# Designing a minibinder against Corynebacterium thioredoxin

The target is a Corynebacterium thioredoxin, one of a family of small redox proteins. The site spans strands, neighboring helices and loops, mixing nonpolar and polar side chains.

Target sequence: MALIDVTKDNFEATVTQPGLTIVDCWSPTCGPCMRFMPVFEKAAEENPDVTFAKLNTAEQPELGMALQIMAVPTIMAFRDGIPLYRNTGALPAKAFDDLISQARALDMDEVRRQMAAQENQE

Starting binder, 64 residues with two helices: GFPFNNYFIVIYKKKKILRRRKKKGDDDDEEDRRILREFLEALKGMLKFRRLLKDFFRKKRKNQ

Backbone model:
Amino acid sequence: MALIDVTKDNFEATVTQPGLTIVDCWSPTCGPCMRFMPVFEKAAEENPDVTFAKLNTAEQPELGMALQIMAVPTIMAFRDGIPLYRNTGALPAKAFDDLISQARALDMDEVRRQMAAQENQE
Amino acid sequence: GFPFNNYFIVIYKKKKILRRRKKKGDDDDEEDRRILREFLEALKGMLKFRRLLKDFFRKKRKNQ
Repeated sequence: MALIDVTKDNFEATVTQPGLTIVDCWSPTCGPCMRFMPVFEKAAEENPDVTFAKLNTAEQPELGMALQIMAVPTIMAFRDGIPLYRNTGALPAKAFDDLISQARALDMDEVRRQMAAQENQE
Repeated sequence: GFPFNNYFIVIYKKKKILRRRKKKGDDDDEEDRRILREFLEALKGMLKFRRLLKDFFRKKRKNQ
């Protein structure tokens, strides 16, 4: 199953696993969230090798506060446990497909090198 | 481009375009500096988010 619900209990395991994981932070009272949900779910059907996770901020207030989710929808992407994208706002289907394609195309050895280099300058 | 907290995905795409332009002899030092600055800011944002996640994961273990 490529589409799951995350809670404070499974969030760490979900986003730190190998592969690409995309999280949709949403709320039942959020209109733009409801309009984005079909886009998110269609992408999950089309990309069974990618984990698509939904975070209901109304049911997970502690997790939402810990992640500093100040607005919904918020989309996050992780690859091999490394956060690659976080932004507020729904994406049109083409932009969301492009996000997925770019996340797949990244050279993660280069990403790790750049992260390590930046941390050493501290 | 995407709003706030653009990460490697957006910068990687811009970096790839820049390399293509340099191969064809197009060179724009001002554009190169802007792309590098955007890349570094995205990288710093990513590291800050990573630290936020590590703090949350650490606190959860302590409370169990």

All structures and outcomes here are computed from models of the interface, not measured. Each trial edits the running best, initially the starting binder, and its edits are kept only if it comes out ahead in the prediction.

## Trial 1: F2->L

Binder loop residue F2 has no lasting target contact. What does leucine do here?

Result: Predicted binding is essentially unchanged. L2 only grazes target Q68, so this position probably contributes little in the starting pose.

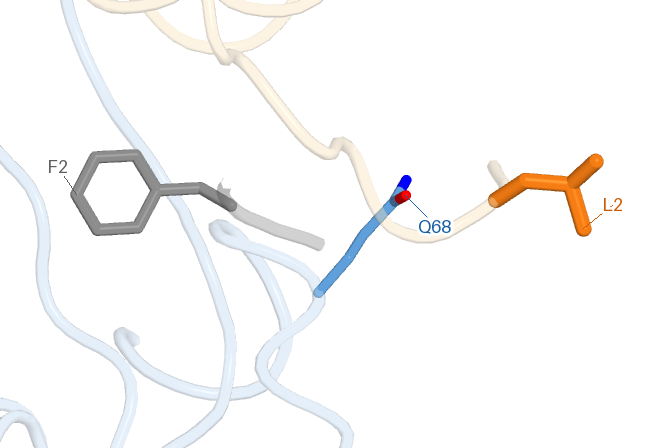
F2->L near target Q68, with the old binder overlaid on the new pose (old side chain gray, new orange, target blue). Each close-up shows one of several predicted models, with close polar atoms joined by dashes; only those that persist from model to model count as bonds in the text.

## Trial 2: Y12->L and L52->F

Binder Y12 in helix 1 rests against target L106, and binder L52 in helix 2 against target L67 and Q68. What follows from Y12->L with L52->F?

Result: Predicted binding is stronger, and both edits are kept. L12 has no steady partner, and F52 merely brushes target A66 and Q68. Elsewhere, some packing is lost, while binder N5 gains a hydrogen bond to target N87. That bond may help, but neither edit can be credited alone.

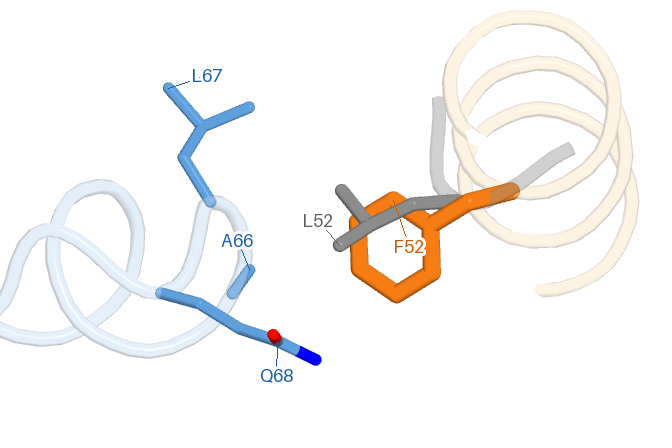
L52->F with target A66, L67 and Q68.

## Trial 3: F2->Q, I11->V and L47->A

Binder F2 now touches target R86, I11 in helix 1 has no steady partner, and L47 in helix 2 meets target M115 and Q118. How do glutamine, valine and alanine fare, respectively?

Result: The variant comes out far behind in the prediction. It cannot be placed reliably; losing nonpolar bulk at position 2 or 47 may be responsible.

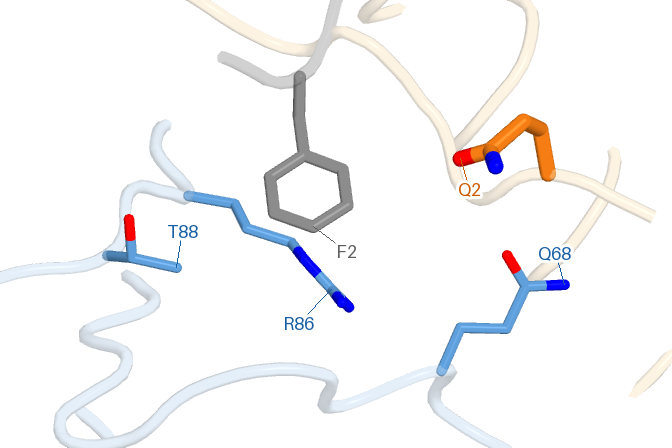
F2->Q overlaid on the earlier pose, with target Q68, R86 and T88.

## Trial 4: M46->F and F49->Y

In binder helix 2, M46 contacts target I82, P83 and M115, while F49 contacts target P83 and R86. What if they become phenylalanine and tyrosine?

Result: The pair is expected to reduce affinity. No dependable pose emerges; a rigid ring or added hydroxyl might fit poorly around target P83.

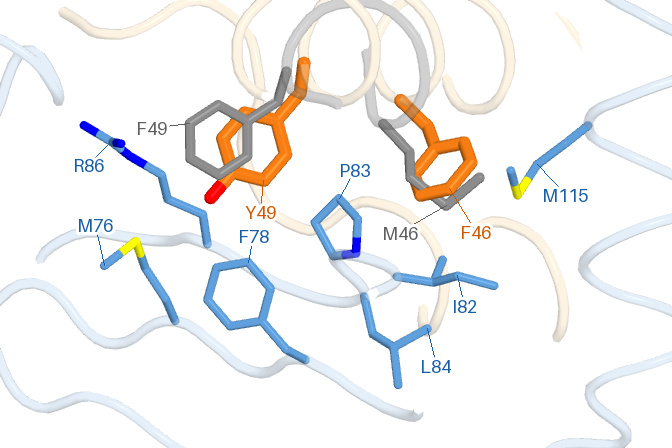
M46->F and F49->Y with target I82, P83, R86 and M115.

## Trial 5: F49->M, R50->K and L53->I

Along binder helix 2, F49 touches target P83 and R86, R50 touches target P83 and M115, and L53 touches target F78. What do methionine, lysine and isoleucine do together?

Result: Predicted binding is weaker. The pose is uncertain, so contacts cannot identify the cause.

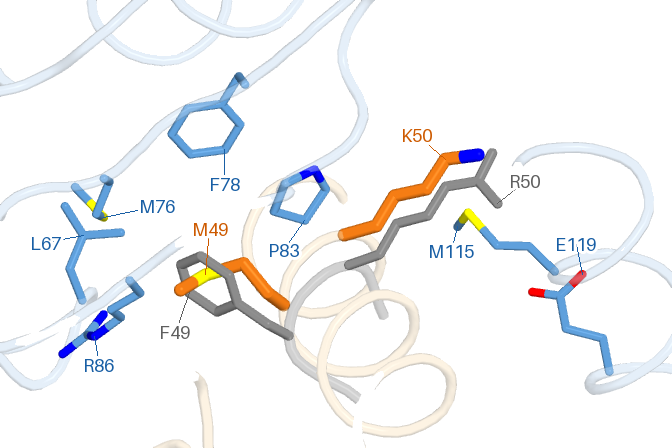
F49->M and R50->K with target F78, P83, R86 and M115.

## Trial 6: R58->H

Binder R58, in helix 2, makes no consistent target contact. Does histidine change anything?

Result: This edit is predicted to diminish binding. The pose becomes unreliable, which contacts do not explain; histidine's lower helix propensity is one possibility.

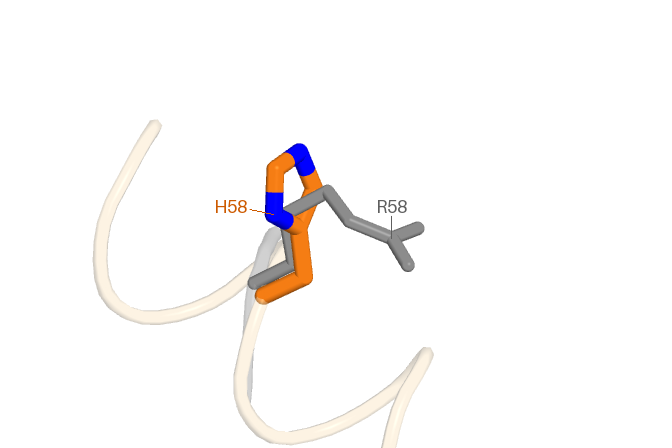
R58->H, with no target residue close enough to draw.

## Trial 7: I9->L, L47->I and L53->I

Binder I9 in helix 1 lies against target Y85 and Q102, L47 against target M115 and Q118, and L53 against target F78. What happens when each switches between leucine and isoleucine?

Result: The combination is expected to enhance affinity and becomes the running best. L9 loses steady contact, I47 adds target E119, and I53 retains target F78. Binder N5 gives up its bond to target N87, but binder N5 and Y7 form backbone hydrogen bonds with target R86 and L84, respectively. This pairing along the target's strand plausibly helps.

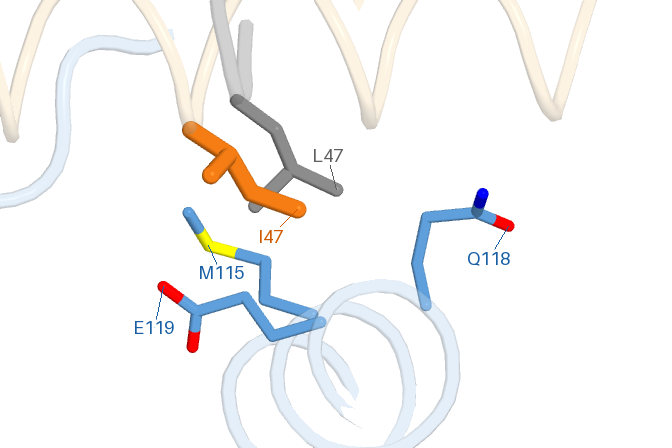
L47->I with target M115, Q118 and E119.

## Trial 8: M46->L, R50->Y and K60->R

In binder helix 2, M46 touches target M115, R50 touches target P83 and forms a salt bridge with E119, and K60 bridges to target E62. How do leucine, tyrosine and arginine compare?

Result: Predicted binding is much weaker, and the placement is uncertain. Removing the charge facing target E119 is a plausible cause, though it is not tested alone.

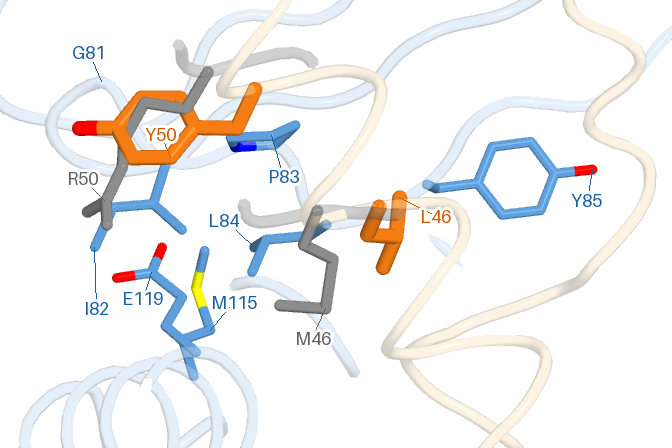
M46->L and R50->Y with target P83, M115 and E119.

## Trial 9: Y7->H, I53->A and F56->Y

Besides its backbone bond, binder Y7 in helix 1 nestles against target L84, L106 and V111. In helix 2, I53 meets target F78 and F56 meets target A66. What if they become histidine, alanine and tyrosine?

Result: These edits are predicted to diminish binding sharply. There is no trustworthy pose; smaller side chains at 7 and 53 may sacrifice nonpolar packing.

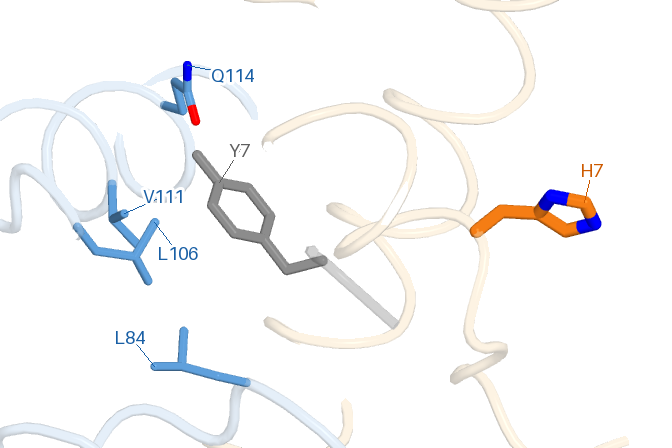
Y7->H overlaid on the earlier pose, with target L84, L106, V111 and Q114.

## Trial 10: K54->R

Binder K54 in helix 2 just reaches target E12. What does arginine do?

Result: Expected affinity stays about level. R54 keeps the charge and the same marginal contact, which probably explains the tie.

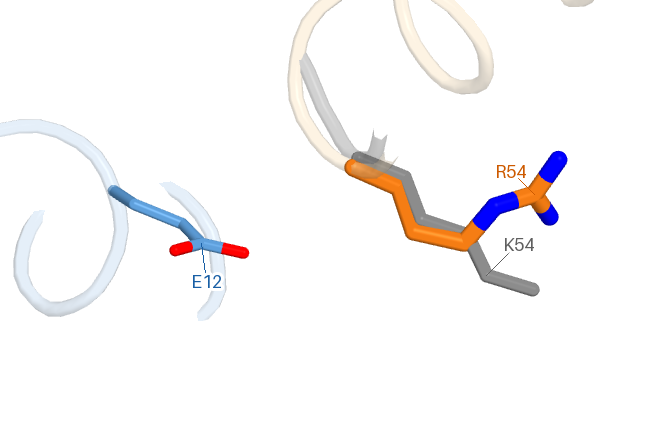
K54->R with target E12.

## Trial 11: F56->Y

Binder F56 sits against target A66. How does tyrosine fare alone?

Result: It comes out ahead in the prediction and is kept. Y56 still contacts target A66, and its hydroxyl may suit the nearby acidic target E62. This points to the other edits in trial 9.

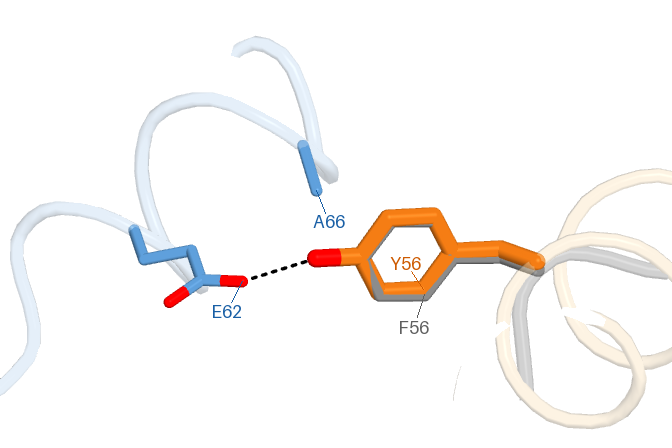
F56->Y with target E62 and A66.

## Trial 12: N6->H

Binder loop residue N6 leans on target Y85. What follows from histidine?

Result: Predicted binding is weaker. H6 hardly reaches target Y85, and the backbone bonds to target L84 and R86 disappear, suggesting that the ring disturbs the loop's alignment.

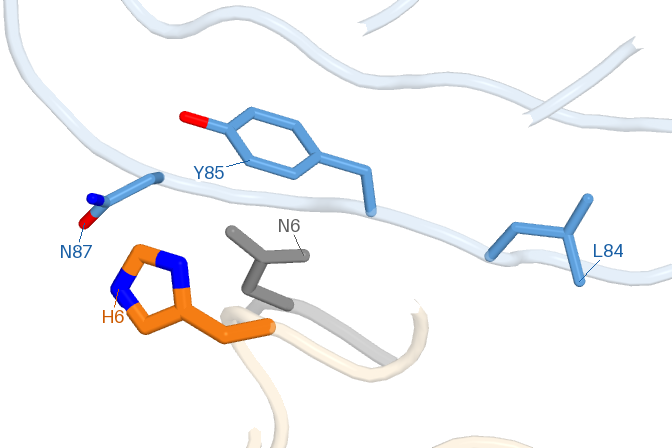
N6->H with target L84, Y85 and N87.

## Trial 13: F8->W

Binder F8 in helix 1 sits among target L84, L99, Q102, A103 and L106. How does the larger tryptophan compare?

Result: The edit is expected to reduce affinity. W8 gains target Y85 but loses A103 and L106, while binder Y7 loses target L106 and V111. The bigger ring probably displaces its neighbor.

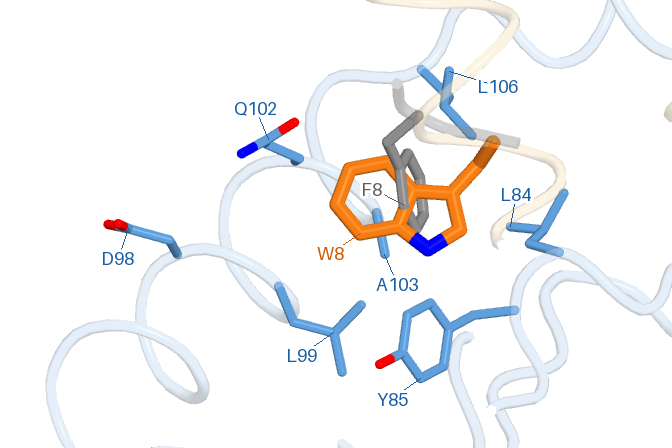
F8->W with target L84, Y85, L99, Q102, A103 and L106.

## Trial 14: F49->M

Binder F49 now contacts target L67, M76, F78 and P83. What does methionine do alone?

Result: Predicted binding hardly changes, so F49 stays. M49 touches target P83 and R86; a flexible nonpolar chain apparently can stand in for the ring.

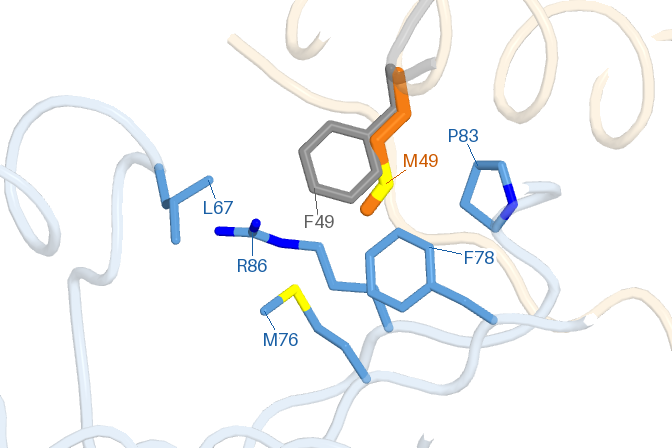
F49->M with target L67, M76, F78, P83 and R86.

## Trial 15: I53->L

Binder I53 rests on target F78. Does returning to leucine matter?

Result: The reversal comes out behind in the prediction. L53 still meets target F78, but despite added packing elsewhere, the backbone bonds to target L84 and R86 vanish. Branching here may influence how the whole binder sits.

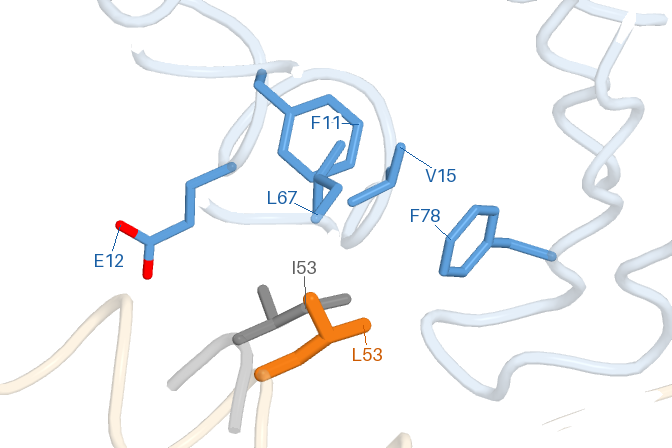
I53->L with target F11, V15, L67 and F78.

## Trial 16: I47->V

Binder I47 contacts target M115, Q118 and E119. What happens with the shorter valine?

Result: The prediction is roughly a tie, and I47 stays. V47 reaches the same residues, so the extra carbon seems dispensable, even though binder R51 loses its salt bridge to target E119.

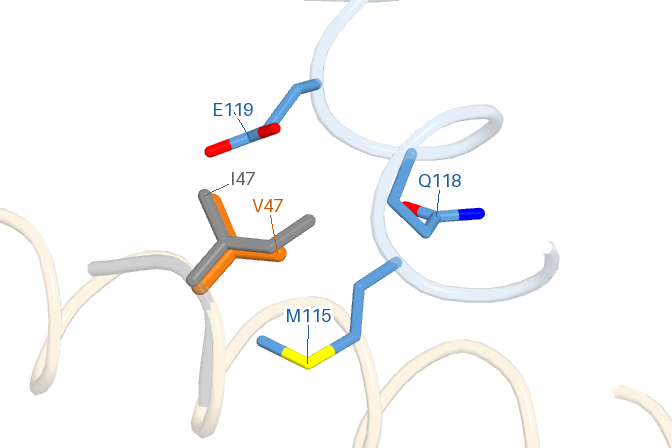
I47->V with target M115, Q118 and E119.

## Trial 17: F2->Y, L43->I and I47->V

Binder F2 now touches target L67, Q68 and R86. In helix 2, L43 meets target Q114 and Q118, and I47 meets target M115, Q118 and E119. How do tyrosine, isoleucine and valine fare?

Result: Together they are predicted to diminish binding. Y2 only skims target Q68, whereas I43 adds target M115 and V47 keeps its partners. Lost packing at position 2 is the likeliest cause, though L43->I cannot be excluded.

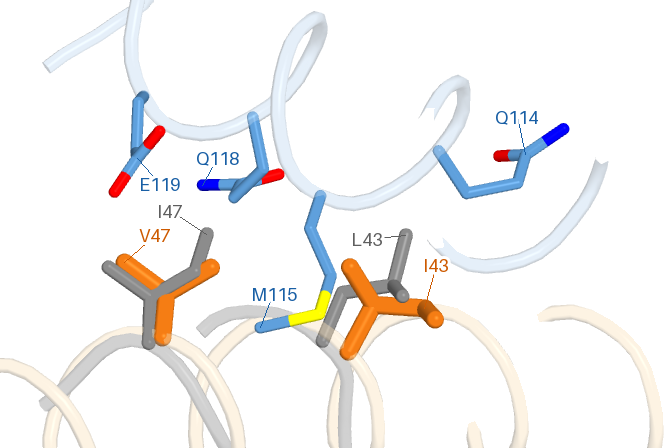
L43->I and I47->V with target Q114, M115, Q118 and E119.

## Trial 18: I53->K

Binder I53 lies against target F78. What if it becomes lysine?

Result: Predicted binding is far weaker. No reliable pose is found, probably because burying a charge against this nonpolar patch is costly.

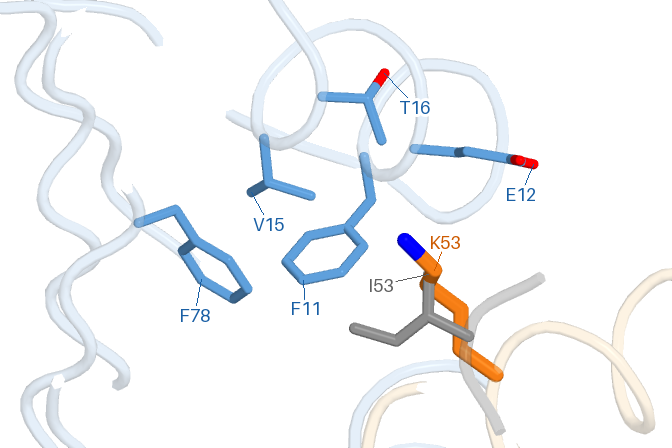
I53->K with target F11, E12, V15 and F78.

## Trial 19: F4->H

Binder loop residue F4 lightly brushes target R86. What does histidine do here?

Result: The edit is predicted to boost binding and is kept. H4 hydrogen-bonds to target N87 and lies against N87 and T88. A polar ring likely suits this polar stretch of strand.

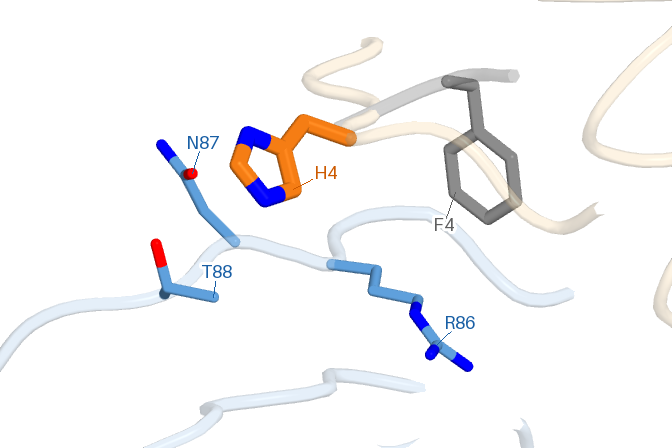
F4->H with target R86, N87 and T88, the old binder overlaid on the new pose.

## What this target wants from a binder

The overall best carries F4->H, I9->L, Y12->L, L47->I, L52->F, L53->I and F56->Y. Its predicted binding is far stronger than the starting binder's, with a confidently modelled interface.

Final sequence: GFPHNNYFLVILKKKKILRRRKKKGDDDDEEDRRILREFLEALKGMIKFRRFIKDYFRKKRKNQ

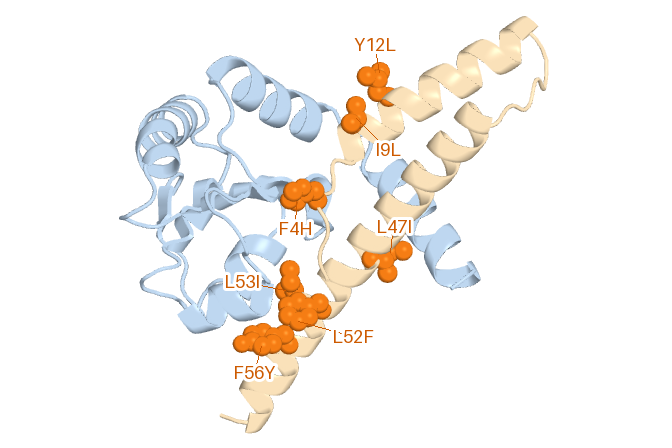
The final complex, with the target pale blue, the binder pale orange and side chains that differ from the start as orange spheres.

Along the target's strand, the predictions favor backbone pairing from binder N5 and Y7, asparagine at 6, and a hydrogen-bonding histidine at 4. Aromatic binder residues F2, Y7 and F8 supply the surrounding packing.

In binder helix 2, they favor isoleucine at 53 against target F78, phenylalanine or methionine at 49, isoleucine or valine at 47, and tyrosine at 56, which hydrogen-bonds to target E62 in the final model. Binder L43 and M46 add packing. Positive binder residues meet target acids, although these pairs are not tested individually: R50 and R51 with E119, K60 with E62, and R61 with E12.

The predictions argue against lysine or leucine at binder position 53, tryptophan at 8, and histidine at 6 or 58. Combined edits also suggest, less firmly, avoiding added polarity at 2, a smaller ring at 7, and loss of charge at 50.